A binder for the helical face of Cmr5, a CRISPR type III-B/RAMP module-associated protein from Sulfolobaceae, had a mixed surface to satisfy. Leucine, proline and aromatic side chains lay close to serines and to charges of both signs, so nonpolar carbon had to be covered without stranding the polar groups nearby. The candidate was a helical minibinder of 88 residues. Every structure and outcome described here was computed, and none was measured.

Target sequence: MSEFVNFAASIGKRIITANCQIEKDSSKPGLVRRAVDFPSLMLSLGFSPAFTFYISKIEKYENVYKVYQTLKGNNADNSVICEELQKKESAGYSGYVGILLVTLEKIGKNISVSPDVNKLYSALIDLATKVDFKDERIILPYLNEIKKVMEALPYE

Starting binder sequence: MDELLDELESIGDNEELAFAAKVLRERYDAAGDDARRLLEIGLNAEAGREDLYLSADPNDPEGLAAKERFLEVVRRIRRRVERAAAAS

Structure prediction before any mutation:
Amino acid sequence: MSEFVNFAASIGKRIITANCQIEKDSSKPGLVRRAVDFPSLMLSLGFSPAFTFYISKIEKYENVYKVYQTLKGNNADNSVICEELQKKESAGYSGYVGILLVTLEKIGKNISVSPDVNKLYSALIDLATKVDFKDERIILPYLNEIKKVMEALPYE
Amino acid sequence: MDELLDELESIGDNEELAFAAKVLRERYDAAGDDARRLLEIGLNAEAGREDLYLSADPNDPEGLAAKERFLEVVRRIRRRVERAAAAS
């Protein structure tokens, strides 16, 4: 099983562990739509414009931090995962940026992920400028496998 | 060219597609008459949209249609660039 599949599966397992109650007749969660659309946006425009667009849509920076901590295994309270999964339509950006941060760490692009909103914002803006064309090629197979895992979540 | 870019910007209420259209207009405008850069812009944008069919959302037919329309317009822009380059 490829490194990309193993990583994406680990993300999916942490999400399923949250045991969220997702509305059975709803559209797909906004978080899933963000995971489906980001790789296409990055390939079309490059990482920096795609990521800064996603950052501009963050509703709760606190949720970026909490999702990041939960996916790293540092948070016993999974309620933030359920909160992000229940968001619909044009939401779910905070949760997906959290997923992006753990994925960027996987490829060696580390930042200080702070609970302080101003510090987190500054770190995100810096990160948007430090991911280059080579990094995009490295991260893409991870993002594609995460997209597949997110599409497969049992929520309908 | 402007008419095709206008069409691209008019596709639906999808904020991500609207953003992408604005970035593409800026890149096409900056490329000017540089046929190689114009072709690269179009080919990159098309490659990013080929994933459309890997993860289609059957519960969002309007979103799927918007993405398909977007890709169609990008291809038409590329074909126009190809024709202009061949004519020179």
């Amino acid at each position: 099983m490829s490194e990309f599949v193993n990583f994406a599966a680990s993300i999916g397992k942490r999400i399923i562990t949250a045991n969220c109650q997702i509305e059975k007749d709803s559209s797909k969660p906004g978080l899933v739509r963000r995971a489906v659309d980001f790789p296409s946006l990055m390939l079309s425009l490059g990482f920096s414009p795609a990521f800064t667009f996603y950052i501009s849509k963050i509703e709760k920076y606190e949720n970026v931090y909490k999702v990041y901590q939960t996916l790293k295994g540092n948070n016993a309270d999974n309620s933030v995962i359920c909160e992000e999964l229940q968001k619909k339509e044009s939401a779910g950006y905070s949760g997906y940026v959290g997923i992006l941060l753990v994925t960027l760490e996987k490829i060696g692009k580390n930042i200080s992920v702070s609970p302080d909103v101003n510090k987190l914002y500054s770190a995100l803006i810096d990160l948007a400028t430090k991911v280059d064309f080579k990094d995009e090629r490295i991260i893409l197979p991870y993002l594609n496998e995460i997209k597949k895992v997110m599409e497969a979540l049992p929520y309908e | 060219m402007d008419e095709l870019l206008d069409e691209l910007e008019s596709i639906g209420d999808n904020e991500e597609l609207a953003f992408a259209a604005k970035v593409l207009r800026e890149r096409y405008d900056a490329a000017g008459d540089d046929a190689r850069r114009l072709l690269e812009i179009g080919l990159n944008a098309e490659a990013g949209r080929e994933d459309l069919y890997l993860s289609a959302d059957p519960n969002d037919p309007e979103g799927l249609a918007a993405k398909e329309r977007f890709l169609e317009v990008v291809r038409r822009i590329r074909r126009r660039v190809e024709r202009a380059a061949a004519a020179s």

In the starting model, the binder's helix 2 laid F19, A20, V23, L24 and R27 against target L45, while its E15 and E16 paired with target K57 and R34. The backbone of helix 3 hydrogen-bonded to target S40 and S44. Farther along, binder D57 and D60 formed salt bridges with target R33, as did binder K67 with target D37. Each round made swaps in the parent sequence, meaning the best binder up to that point, and was judged against it.

Round 1 combined E16D and L24F in helix 2 with D51P in helix 3, and predicted binding was reduced. Besides its salt bridge, binder E16 had packed on target F53 and Y54 and hydrogen-bonded to Y54 and Y93. Binder L24 had rested on target L45, and D51 had only grazed target L43. The variant could not be placed reliably. A shorter acid, a bulky ring and a helix-disrupting proline were all plausible causes.

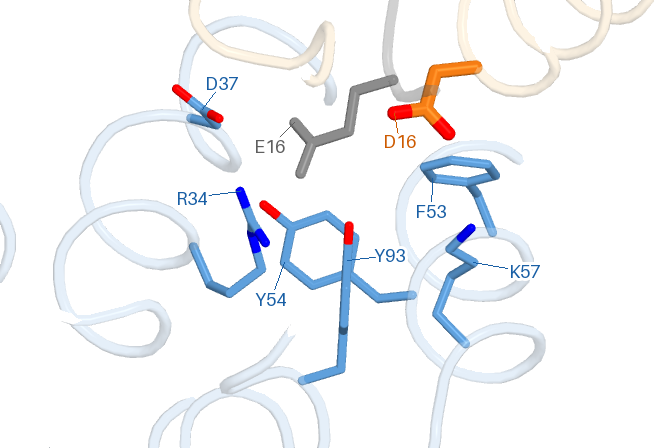
E16D near target R34, D37, F53 and Y54, with the old side chain in gray, the new one in orange and target residues in blue. Here and below, any dashes link polar atoms that lie close in one sampled model; the description keeps to bonds found in a majority of the models.

E16Q, D51S and S55N, tried together in round 2, made a poorer predicted binder. Glutamine kept the length of binder E16 but not its charge, while the helix 3 swaps altered a marginal contact with target L43 and the packing of binder S55 on target K147. No dependable pose emerged, and the blame could not be divided.

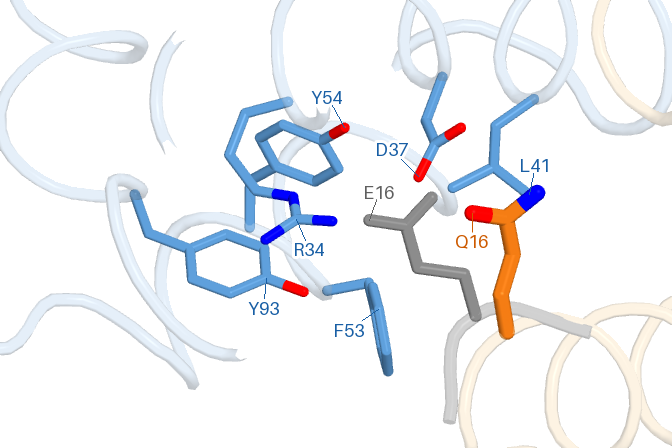
E16Q with target R34, D37, L41, F53, Y54 and Y93.

Round 3 tested L24F alone, and it scored below the parent sequence. The binder's leucine had packed on target L45, whereas the phenylalanine variant had no convincing placement. Both side chains are hydrophobic, which suggested that shape mattered here: a broad, rigid ring may not have fitted where a branched chain did.

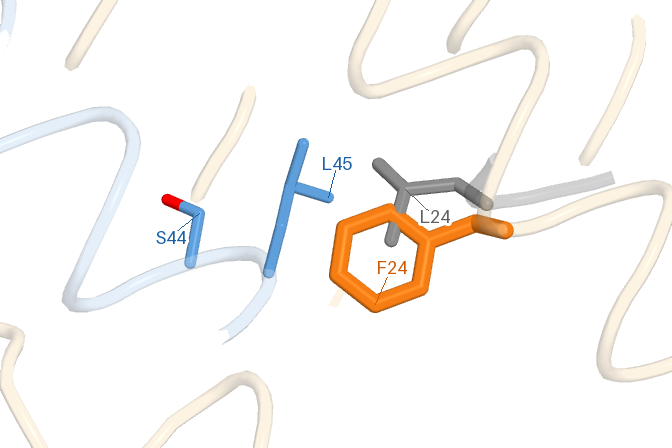
L24F beside target S44 and L45.

In round 4, the set E15D, R27A and A47N was predicted to be damaging. Aspartate shortened the binder's reach toward target K57. Alanine removed the arginine that had packed on target L45 and hydrogen-bonded to its backbone. Binder A47, in helix 3, had made no lasting contact. Either helix 2 swap could have been costly, but the modelled complex was too uncertain to say.

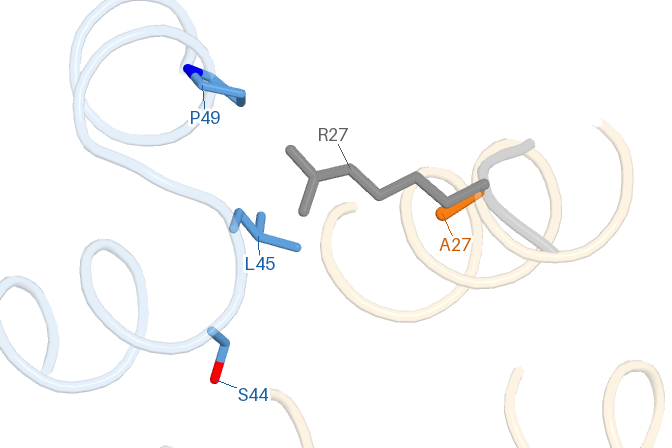
R27A, with the variant laid onto the earlier design's pose, near target S44, L45 and P49.

Round 5 made the single swap E16N, which reduced predicted binding and left the pose unresolved. Asparagine can form hydrogen bonds, but it is uncharged and one carbon shorter than glutamate. It probably could neither replace the links to target R34, Y54 and Y93 nor offer enough nonpolar surface to target F53 in return.

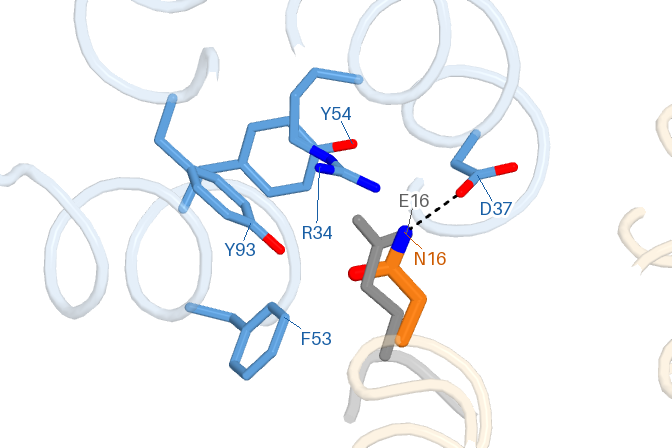
E16N with target R34, D37, F53, Y54 and Y93.

With D57Y in round 6, predicted binding was essentially unchanged. In the loop after helix 3, the binder's aspartate had packed on target K28 and paired with R33. Tyrosine gave up the salt bridge, kept the K28 contact, and added packing on target V32 and a hydrogen bond to Y155. Binder D60 also stopped packing on target R33. Gains and losses apparently cancelled, and the swap was not kept.

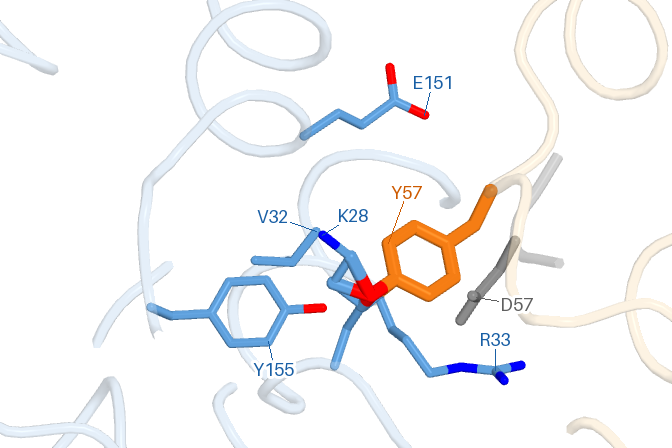
D57Y among target K28, V32, R33, E151 and Y155.

Round 7 brought together E16H, F19R and D51I, and the variant scored below the parent sequence, with no trustworthy pose. Binder F19 had covered target L45, P49 and F53, a nonpolar patch likely to be inhospitable to charged arginine. However, the glutamate contacts at binder position 16 were removed too, and position 51 received a β-branched residue, so the arginine could not be singled out.

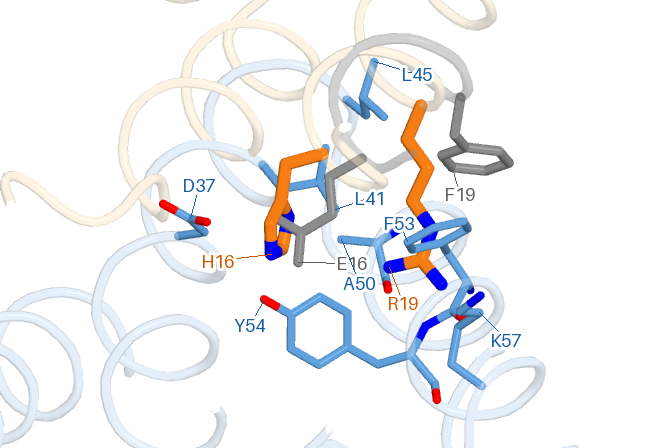
E16H and F19R, with the variant laid onto the earlier design's pose, near target D37, L41, L45, F53 and Y54.

The swaps of round 8, F19H, S55A and D60S, gave a poorer predicted binder. Histidine offered the same patch a smaller, more polar ring. Alanine trimmed the binder residue touching target K147, and serine removed the loop charge by which D60 had paired with target R33. Any of these might have contributed, and the new contacts could not be modelled with confidence.

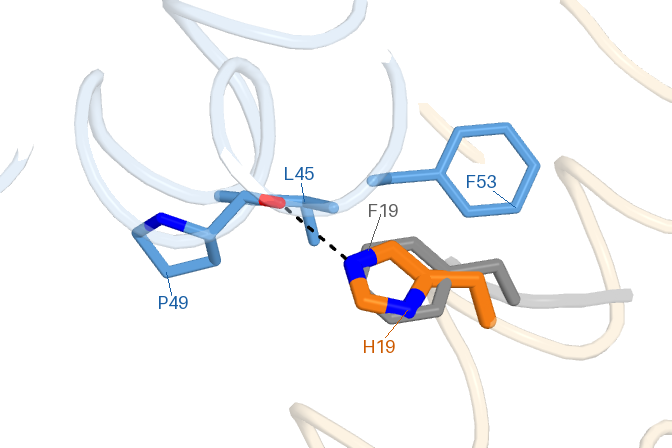
F19H against target L45, P49 and F53.

Round 9 introduced F19Y, R49M and S55N, and predicted binding was greatly improved. Tyrosine retained the packing on target L45, P49 and F53 and added a hydrogen bond to the backbone of P49, as suited a ring with a polar tip. In helix 3, binder R49 had scarcely met target S40, L41 and S44, whereas M49 hydrogen-bonded to S44 through its own backbone. Binder N55 exchanged serine's packing on target K147 for packing on V36 and a backbone hydrogen bond to R33.

Unaltered binder residues shifted as well. E15 gained packing on target F53, V23 on P49, and E16 on L41, although E16 lost its salt bridge to target R34 and its contacts with Y54. The binder seemed to have settled more fully onto the nonpolar patch. No swap was tested alone, so the credit belonged to the set, and all three entered the new parent sequence.

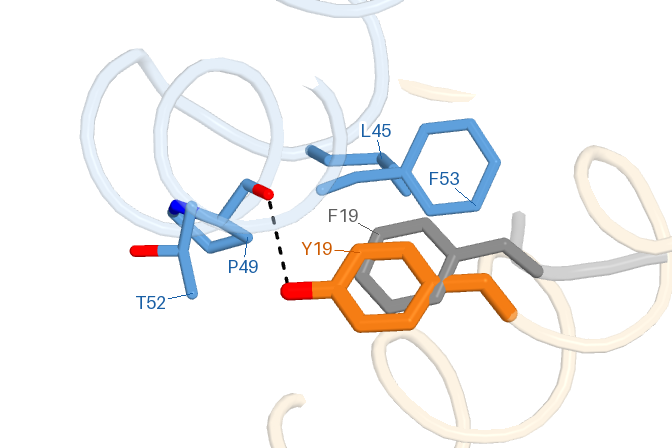
F19Y with target L45, P49, T52 and F53.

A84E, in round 10, was predicted to be tolerated, without a clear gain. Neither alanine nor glutamate at this helix 4 position touched the target consistently, which probably explained the indifference. The parent sequence kept its alanine.

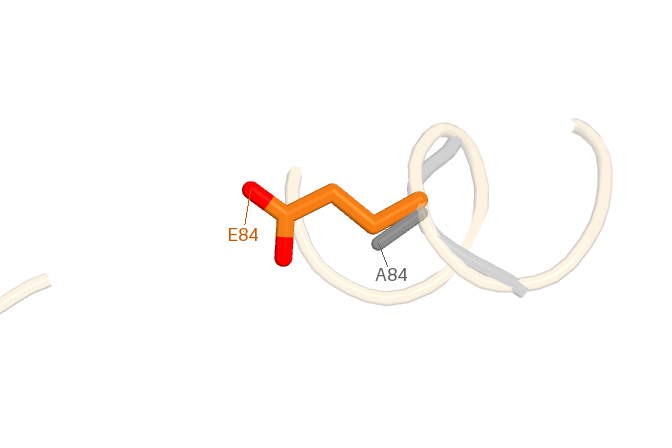
A84E, with no target residue close enough to be drawn.

Round 11 reversed a charge with E15K and scored below the parent sequence. The binder's glutamate had packed on target F53 and formed a salt bridge with K57. Lysine lost both and put a positive charge near K57, so attraction had presumably turned into repulsion.

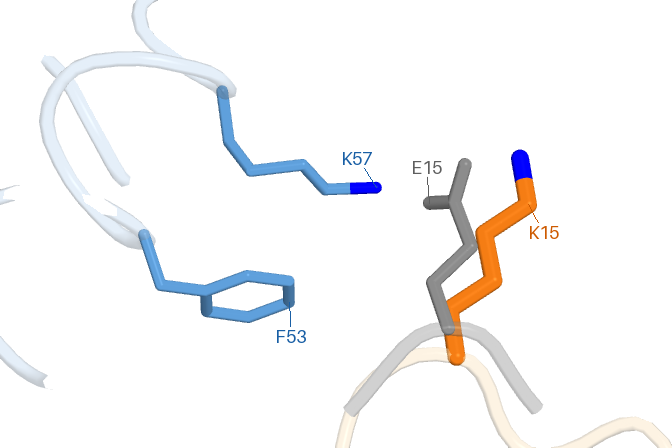
E15K beside target F53 and K57.

For round 12, Y19F, A20R and L52M were combined, yielding a much poorer predicted binder with no reliable pose. Phenylalanine lacked the hydroxyl that had reached the backbone of target P49. Arginine put a long, charged chain where a methyl group had met target L45, and methionine replaced a helix 3 leucine packed on target D37 and S40. Lost bonding and crowding were both possible, and the round did not separate them.

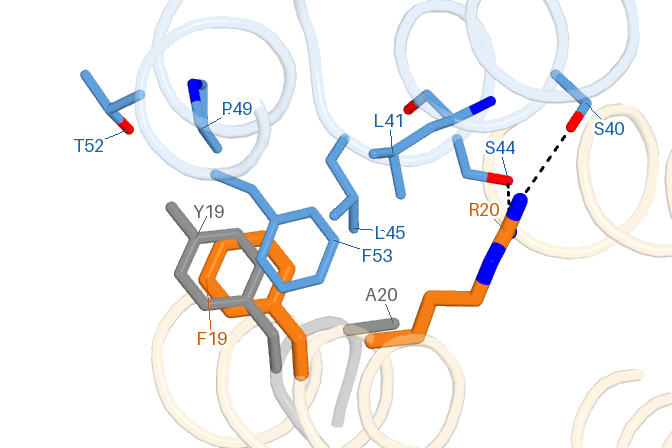
Y19F and A20R near target S40, L41, S44, L45, P49 and F53.

A45Q, the sole swap of round 13, was predicted to be severely damaging. Binder A45, in helix 3, had hydrogen-bonded to target S44 through its backbone. Glutamine bonded to S44 with its side chain instead, and the backbone bond from binder M49 vanished too. The larger residue probably held the helix away from the target, and a flexible amide was poor compensation.

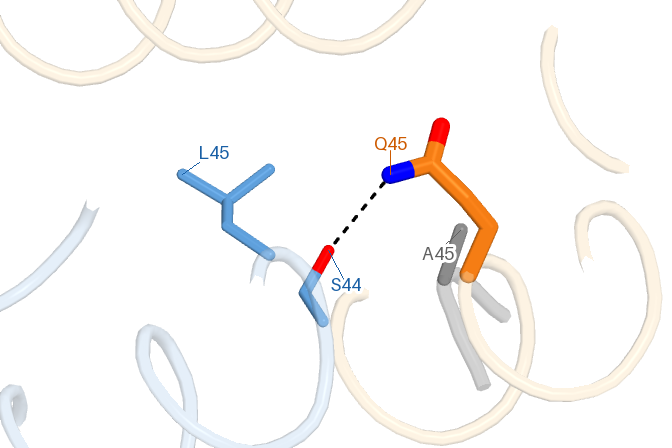
A45Q beside target S44 and L45.

Predicted binding was next assessed for A20K, N44D and L52E in round 14, and it was reduced. Lysine still packed on target L45 and now touched S44, while binder position 44 stayed at the fringe of the interface. Glutamate lost the packing of binder L52 on target D37 and hardly reached S40, perhaps because the two acids repelled. Binder A45 and M49 both lost their backbone bonds to target S44, again suggesting a displaced helix 3, though the responsible swap was unclear.

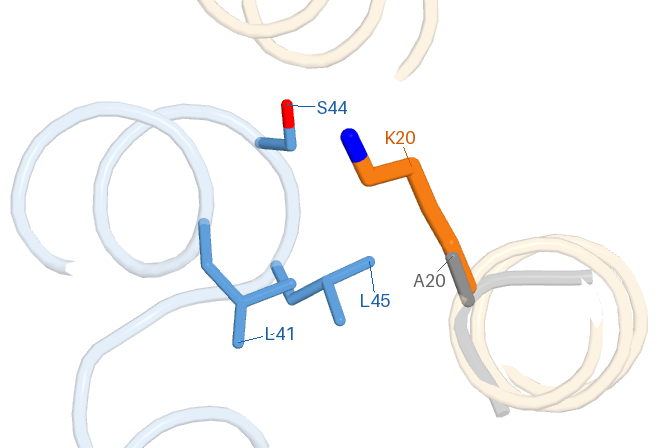
A20K with target L41, S44 and L45.

Round 15 applied Y19H, A20G and G48S and scored far below the parent sequence. Histidine was unlikely to match tyrosine's coverage and reach at target P49. Glycine removed the methyl group on target L45 and may have loosened helix 2, while serine added bulk where helix 3 skimmed target S40, L43 and S44. Without a credible pose, these remained conjectures.

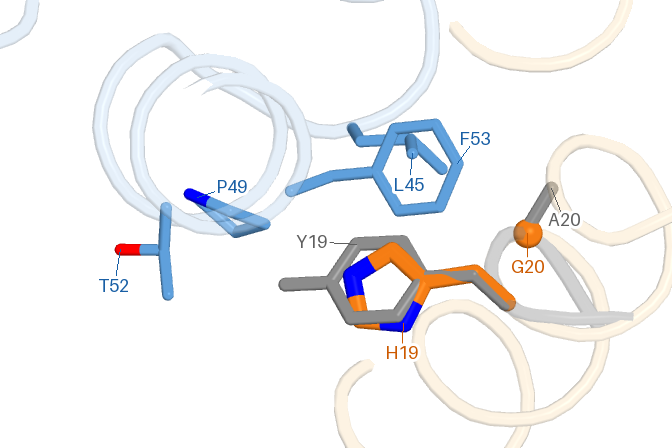
Y19H and A20G, with the variant laid onto the earlier design's pose, near target L45, P49, T52 and F53.

In round 16, E16M was predicted to be advantageous. Binder E16, without its salt bridge since round 9, had packed on target L41 and F53 while holding its charge close to target D37. Methionine preserved that packing, removed the like-charge pairing and packed on D37 itself. A long, neutral, nonpolar chain apparently suited this setting, offering carbon surface that asparagine had lacked in the starting design. The swap was kept.

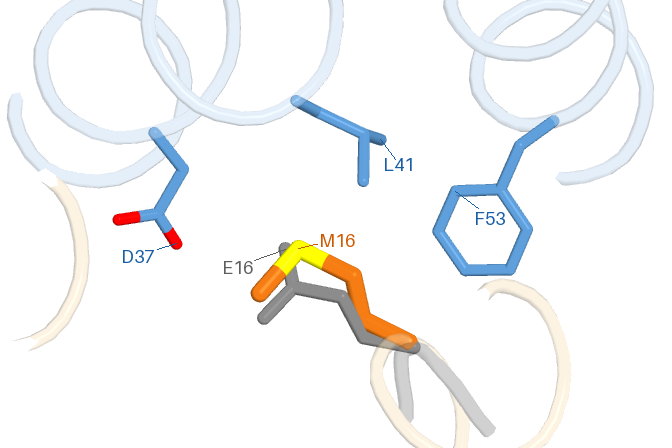
E16M with target D37, L41 and F53.

The best design therefore carried E16M, F19Y, R49M and S55N. It was a far better predicted binder than the start, and its interface was modelled with confidence.

Final binder sequence: MDELLDELESIGDNEMLAYAAKVLRERYDAAGDDARRLLEIGLNAEAGMEDLYLNADPNDPEGLAAKERFLEVVRRIRRRVERAAAAS

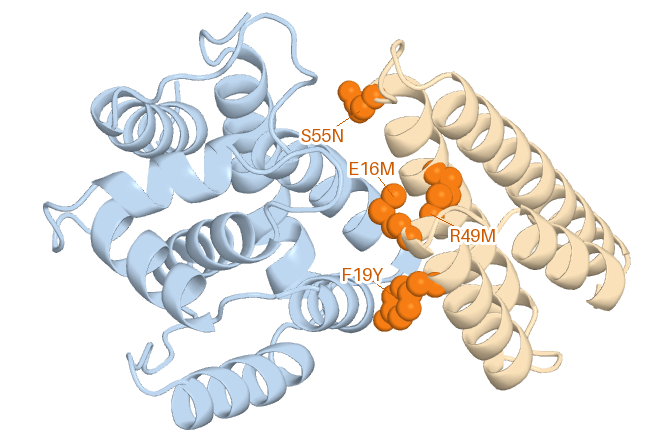
The whole final complex, with the target in pale blue, the binder in pale orange and side chains that differ from the start as orange spheres.

Taken together, the predictions favored a helix 2 that covered target L41, L45, P49 and F53. That meant a long nonpolar side chain at binder position 16, tyrosine at 19 (supported only in combination), and the aliphatic A20, V23 and L24. Polar partners flanked this patch, with an acid at binder position 15 facing target K57 and binder R27 bonding to the backbone of target L45.

In helix 3, they favored a close approach, with a small residue at binder position 45. In the final model, the backbone of binder M49 bonded to target S44, D51 bonded to S40, L52 packed on D37 and S40, and N55 engaged R33, V36 and K147. The outlying starting salt bridges appeared dispensable, since binder D57 and D60 ended near target E89, and binder K67 near target R33, all like-charge pairings. What the predictions advised against was a positive charge facing target K57, an acid or a short amide at binder position 16 beside target D37, phenylalanine at binder position 24, and bulk that could lift helix 3 off target S44.